An arginine on one of the target's helices marks this site, offering a binder both a positive charge and a long hydrocarbon stem to lean on. The target is a bacterial virulence protein, or possibly one domain of it.

Target sequence: MHEEPLPPSNIVLYQTEKGNVTVSVIFEDKTFWLTQKAMAELFNTTPQNITIHLKNIFESEELEERATCKDFLQVQKEGSRTVQRNTAFYKLDAIIAVGYRVNSKQATAFRKWATQTLKEYIIKGFVLNDDMLKNGRR

Starting minibinder: DEEEELIERLAARARRLARRIRSIPPKDRNAIFTSIIRFIESALNELRALRSSGESSEEFREEAADAQEELDLLAELIDVFFEKLAEQQ

A model of the two together, with the target as the first chain:
């Protein structure tokens, strides 16, 4: 449990050539993290469908939940009040694994974006051992 | 018939990429490469399903174009990755 909330979630608005996607993300530990709700929005599916895919991913041991899921303290508005809640976030490895289990145009657009982004990281001299890939390599 | 040949060409490309990924020394491997190969296999299966369903040639062509673009991007990523490994030698 974190004692202090992270800064407000960044609202990352990006649009693919195939659709409009608005995503709220946290950049932490040199990677990015999404909630299940954010993945549902990203992939244009239901939160329930995301939950089922994550369950199957972890039960099949494709990924270890403890290595890819983390709670962050978030600030929410409920009416006129502000509330702090621990919310589960999933890092890039889990997001990608969910992405290939969802059959939608938004998931296709995400995969193309992720591939291009990784290539640009490598070209610009970011060593793979520093960011998105190194943290999941071991 | 043309659709089957396209699927087989894409499958051959996917197999070549998988072989390149498997040649990466264990110390340099990353789980994301495995996820990428799973995705390619899923996309190919989807193309086969569309073909056998007899639905729309337009839908098949759209999905095939997406798969081809993703394979192109993955091939470029793998090429750059190997170039960087060679620079470390």

Every structure and binding outcome here is computed rather than measured. That arginine is the target's Arg111, which the binder's second and third helices meet through Phe39 and Glu70. All substitutions are in the binder, and each round is compared with the parent, the best design so far.

## Round 1

Problem: How does the Leu74Gln, Val80Ile variant fare against the parent?

Solution: It is predicted to fare worse. Leu74 grazes the target's Thr115, and Val80 rests against its Lys119, Ile122 and Ile123. The variant has no reliable placement, perhaps because glutamine is too polar or isoleucine too bulky.

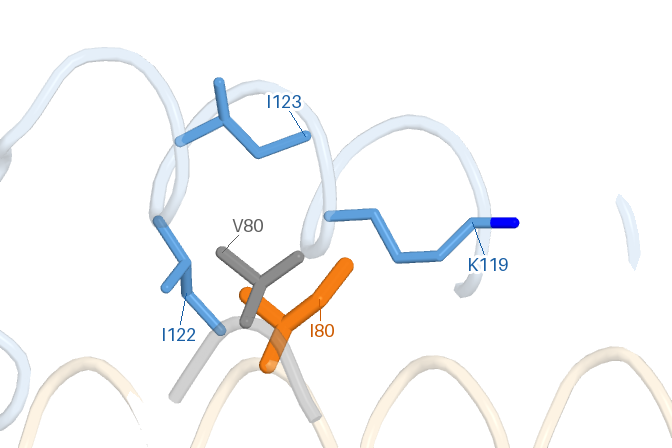
Val80Ile beside the target's Lys119, Ile122 and Ile123, with the old side chain gray, the new one orange and target residues blue. In every panel, a dashed line is a polar contact in that particular model; only those that persist from model to model count as bonds in the text.

## Round 2

Problem: What would you expect Glu70Val and Leu77Pro to do to binding?

Solution: Probably weaken it. Glu70 forms a salt bridge with the target's Arg111, and Leu77 lies against its Thr115, Leu118 and Lys119. Valine has no charge and proline tends to break helices, so either could explain why no dependable pose emerges.

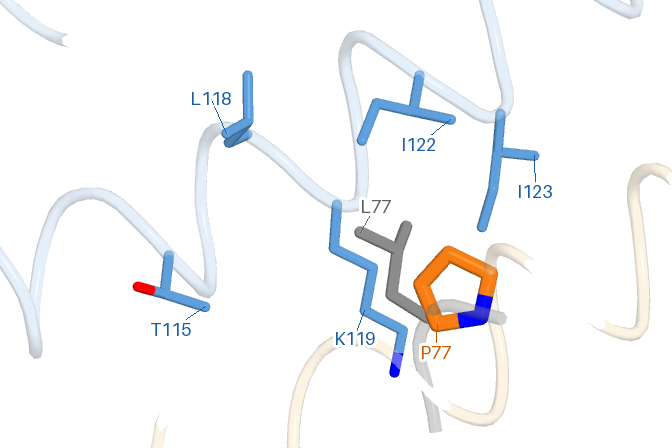
Leu77Pro with the target's Thr115, Leu118 and Lys119.

## Round 3

Problem: What's the predicted binding outcome of Ala31Leu with Glu76Pro?

Solution: A reduction. Ala31 has no lasting contact, but Glu76 pairs with the target's Lys119. Proline removes that charge and may kink the third helix, and the variant's placement is uncertain.

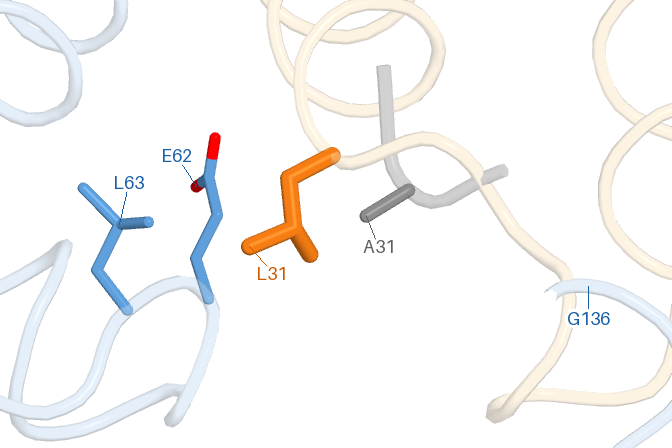
Ala31Leu near the target's Glu62 and Leu63.

## Round 4

Problem: If built, would the Asn30Asp, Arg38Lys variant beat the parent at binding?

Solution: Most likely, yes, by prediction. In a loop, Asn30 touches the target's Leu133, whereas Asp30 has no steady partner. Arg38 meets the target's Tyr100 and pairs with its Glu62, whereas Lys38 sits near its like-charged Arg101. These contacts do not explain the gain, though the binder shifts and brings Ile32 onto the target's Tyr100. Both substitutions carry forward into the new parent.

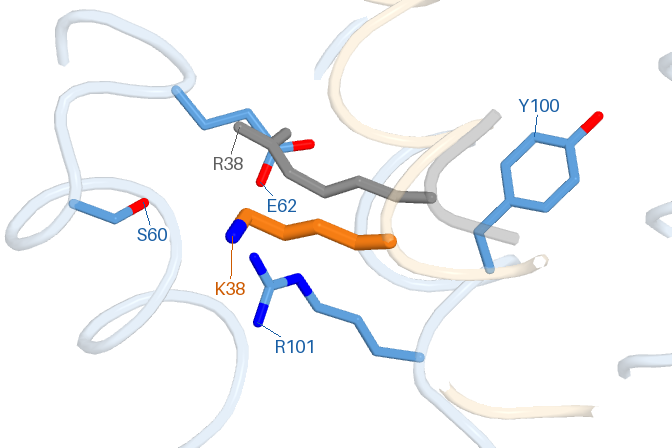
Arg38Lys among the target's Glu62, Tyr100 and Arg101.

## Round 5

Problem: Does the Lys38His, Glu70Thr variant bind more tightly or more loosely than the parent?

Solution: More loosely, as modelled. Histidine could ease repulsion from the target's Arg101, but threonine cannot keep Glu70's salt bridge to its Arg111. That loss may be why no clear pose appears.

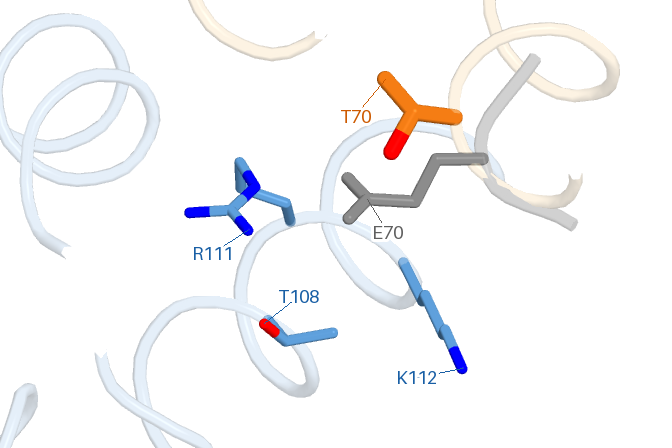
Glu70Thr, overlaid on the parent's pose, by the target's Arg111 and Lys112.

## Round 6

Problem: How does the Glu70Arg, Leu73Ile variant fare?

Solution: Worse, by prediction. Arginine puts a positive charge where Glu70 meets the target's Arg111 and Lys112. Isoleucine branches nearer the backbone than Leu73, which nestles against the target's Lys112, Thr115 and Gln116. The variant cannot be placed reliably, with charge repulsion a plausible cause.

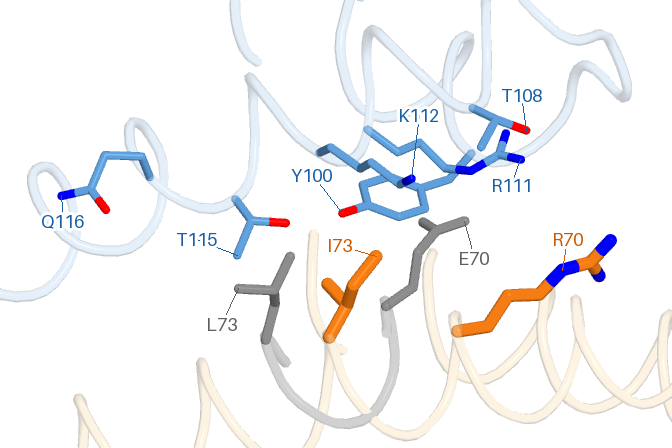
Leu73Ile and Glu70Arg facing the target's Arg111, Lys112, Thr115 and Gln116.

## Round 7

Problem: What would you expect from Leu73Phe with Leu77Ile?

Solution: Probably weaker binding. Both leucines cover the target's Thr115 in the parent. The variant docks differently, with Phe73 on the target's Lys119 and Ile77 on its Ile122, suggesting that shape matters here as well as hydrophobicity.

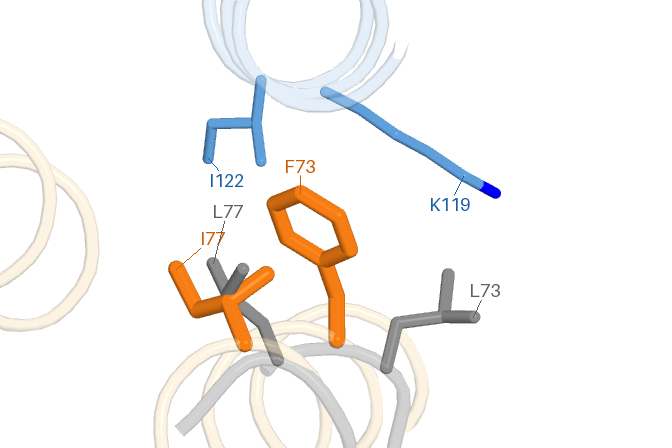
Leu73Phe and Leu77Ile by the target's Lys119 and Ile122, with the parent overlaid on the new pose.

## Round 8

Problem: What's the computed binding outcome of Glu46Arg with Glu76Arg?

Solution: A large reduction. Glu46 only brushes the target's Asn103, while Glu76 pairs with its Lys119. No convincing pose remains, plausibly because arginines bring positive charge to an already positive surface.

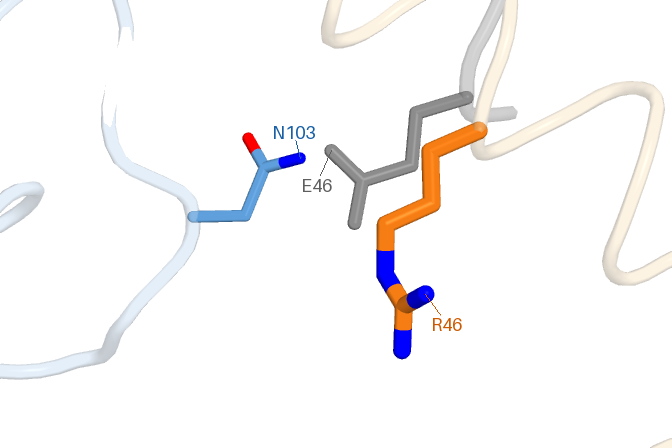
Glu46Arg, overlaid on the parent's pose, near the target's Asn103.

## Round 9

Problem: Would the Leu73Phe, Glu76Leu variant beat the parent?

Solution: Probably not; it is predicted to fall far short. A bulky ring replaces the leucine against the target's Thr115, and Leu76 cannot form a salt bridge with its Lys119. Either may contribute to the lack of a settled pose.

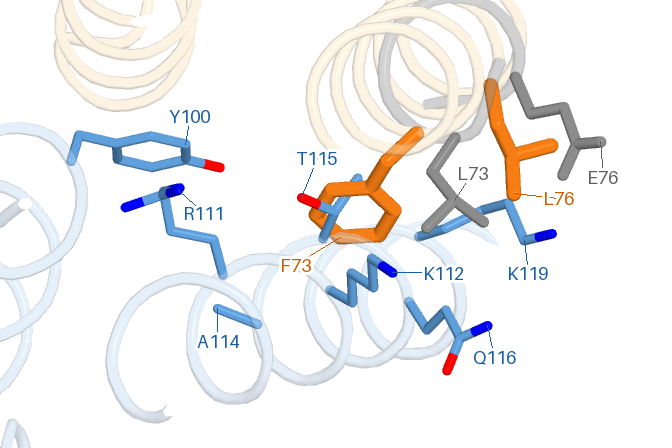
Leu73Phe and Glu76Leu, overlaid on the parent's pose, along the target's Lys112, Thr115 and Lys119.

## Round 10

Problem: Does the Ala31Gln, Phe81Trp variant bind more tightly or more loosely?

Solution: More loosely, in the model. Position 31 trades glancing contact with the target's Glu62 and Leu63 for a brush with its Asp93. Trp81, like Phe81, rests on the target's Ile122. The binder shifts: Phe39 gains the target's Ile96, but Ile32 and Ile36 leave its Tyr100 and Leu74 leaves its Thr115, apparently a poor exchange.

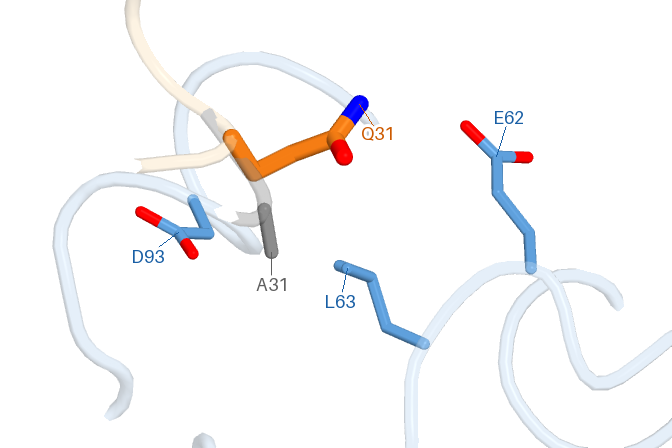
Ala31Gln with the target's Glu62, Leu63 and Asp93.

## Round 11

Problem: How does the Asp66Thr, Glu76Leu variant fare?

Solution: Far worse, by prediction. Asp66 and Glu76 pair with the target's Lys112 and Lys119 respectively. Neutral replacements can sustain neither salt bridge, which probably explains why the binder finds no firm position.

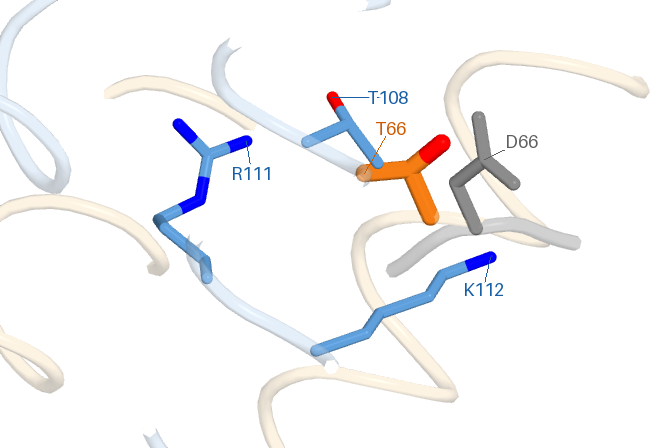
Asp66Thr, overlaid on the parent's pose, beside the target's Thr108 and Lys112.

## Round 12

Problem: What would you expect Ala31Gln and Glu62Tyr to do to binding?

Solution: Probably weaken it. Gln31 just reaches the target's Lys91, and Tyr62 loses the glutamate's light contact with its Lys105. As the binder shifts, Phe39 gains the target's Leu92 and Ile96, but Ile32 leaves its Ile96 and Tyr100, and Ile36 also leaves that tyrosine. The new contacts seem not to compensate.

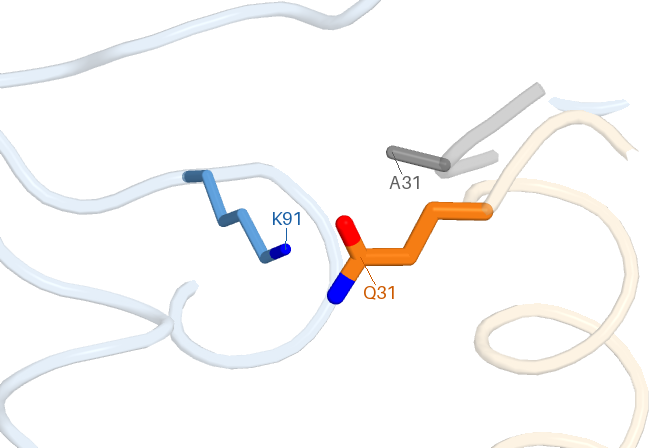
Ala31Gln near the target's Lys91, with the parent overlaid on the new pose.

## Round 13

Problem: What's the predicted binding outcome of Leu74Glu with Gln88Arg?

Solution: A reduction. Gln88 has no steady partner, whereas Leu74 lies against the target's Thr115. Partly burying a charge there may be costly, and the variant's pose is unresolved.

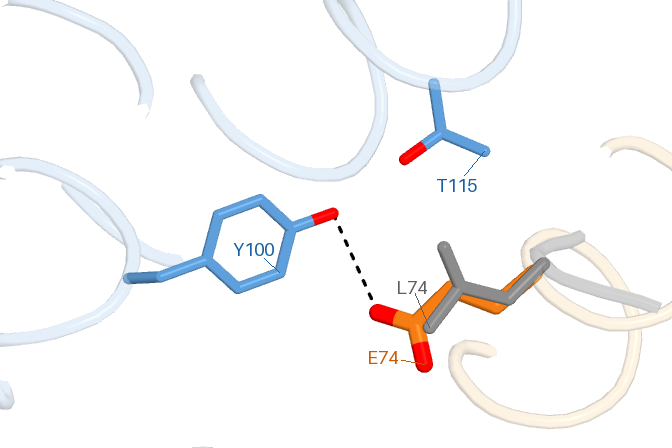
Leu74Glu near the target's Tyr100 and Thr115.

## Round 14

Problem: If built, would the Ala31Glu, Ser42Ala variant beat the parent?

Solution: Most likely, yes, by a wide predicted margin. Where Ala31 hardly reaches the target, Glu31 lies against its Lys30 and Thr31 and pairs with its Lys91, despite the like-charged Asp93 nearby. Ala42 meets the target's Arg111, whereas Ser42 has no steady contact.

The binder shifts, and its Asp30 pairs with the target's Lys30. Ile32 exchanges the target's Ile96 and Tyr100 for its Lys30 and Tyr121, and Ile36 also leaves Tyr100. The new salt bridges may supply what neutral Gln31 cannot, although Ala42 could share the credit. Both substitutions carry forward.

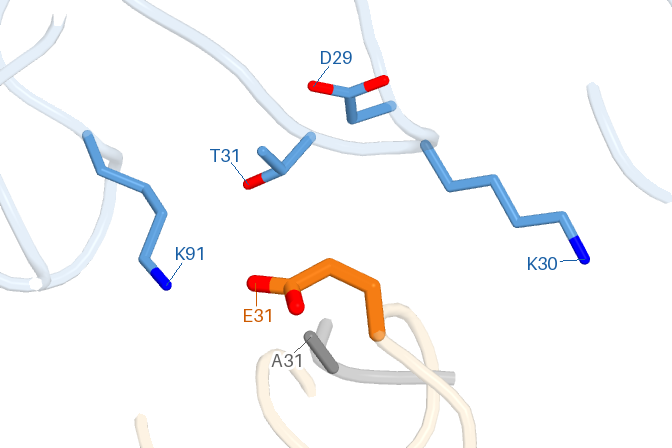
Ala31Glu by the target's Lys30, Thr31 and Lys91, with the parent overlaid on the new pose.

## Round 15

Problem: Does the Glu31Met, Phe39Lys variant bind more tightly or more loosely?

Solution: Far more loosely, as modelled, with no trustworthy pose. Methionine cannot pair with the target's Lys91. Phe39 fills a largely hydrophobic pocket formed by the target's Leu92, Ile96, Arg111, Ala114, Thr115 and Leu118, where a charged lysine probably fits poorly.

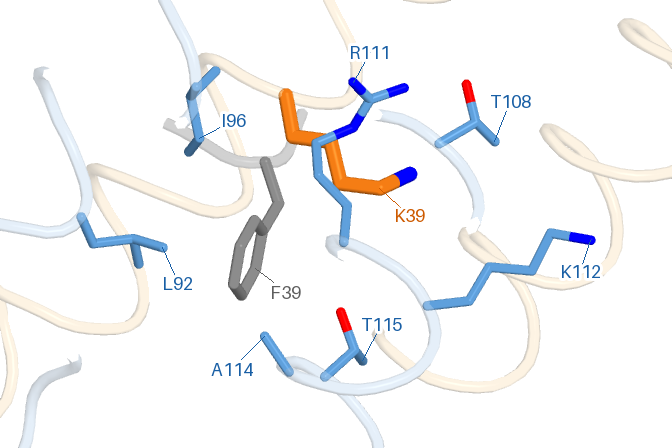
Phe39Lys, overlaid on the parent's pose, among the target's Leu92, Ile96, Arg111 and Ala114.

## Round 16

Problem: How does the Ala18Lys, Asn45Met variant fare?

Solution: Far worse, by prediction. Position 18, in the first helix, has no steady contact before or after, and Met45 loses the asparagine's faint touch on the target's Tyr100. The binder shifts, pulling Glu31 off the target's Lys30 and Thr31, and Ile32 from its Tyr121 to its Leu118. Ala42 gains the target's Tyr100 and Glu63 pairs with its Arg111, so the contacts leave the size of the drop unexplained.

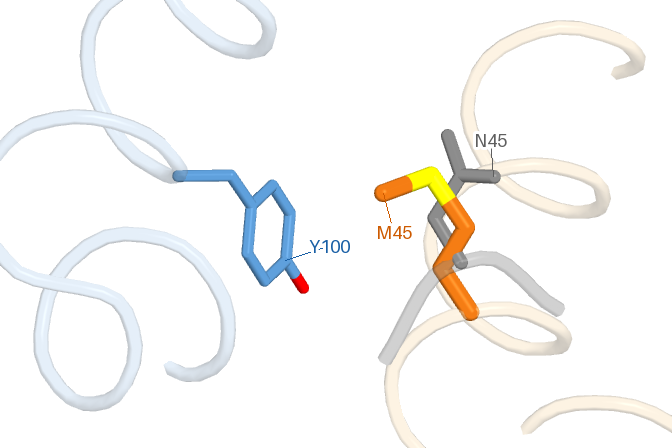
Asn45Met near the target's Tyr100.

## What the target wants

The best design comes from round 14 and carries Asn30Asp, Ala31Glu, Arg38Lys and Ser42Ala. It is predicted to bind far better than the start, with a confidently modelled interface.

Final sequence: DEEEELIERLAARARRLARRIRSIPPKDRDEIFTSIIKFIEAALNELRALRSSGESSEEFREEAADAQEELDLLAELIDVFFEKLAEQQ

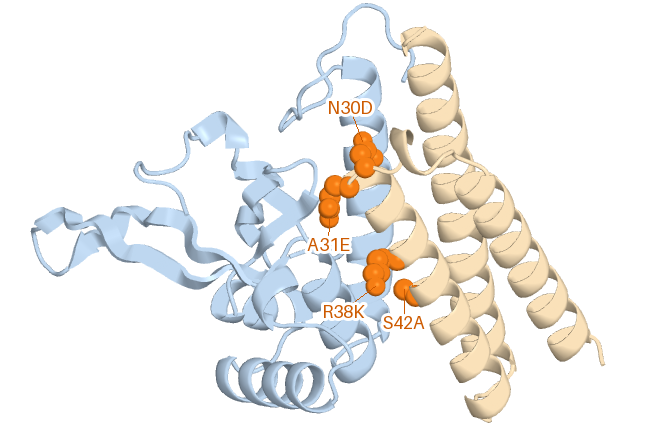
The final complex, with the target pale blue, the binder pale orange and side chains that differ from the start as orange spheres.

Because substitutions come in pairs, each position's role is an inference. The predictions favor acidic binder residues facing the target's positive charges: Asp30 for Lys30, Glu31 for Lys91, Asp66 and Glu69 for Lys112, Glu70 for Arg111, and Glu76 for Lys119.

They also favor well-fitted hydrophobic side chains. The binder's Phe39 fills the pocket, with small Ala42 nearby, and its Leu73, Leu74 and Leu77 surround the target's Thr115. The binder's Ile32, Val80 and Phe81 cover the target's Ile122.

The predictions discourage neutralizing or reversing the binder's acids, especially Glu70 and Glu76, placing proline in its third helix, putting polar groups at positions 39 or 74, and reshaping the leucines at 73 and 77.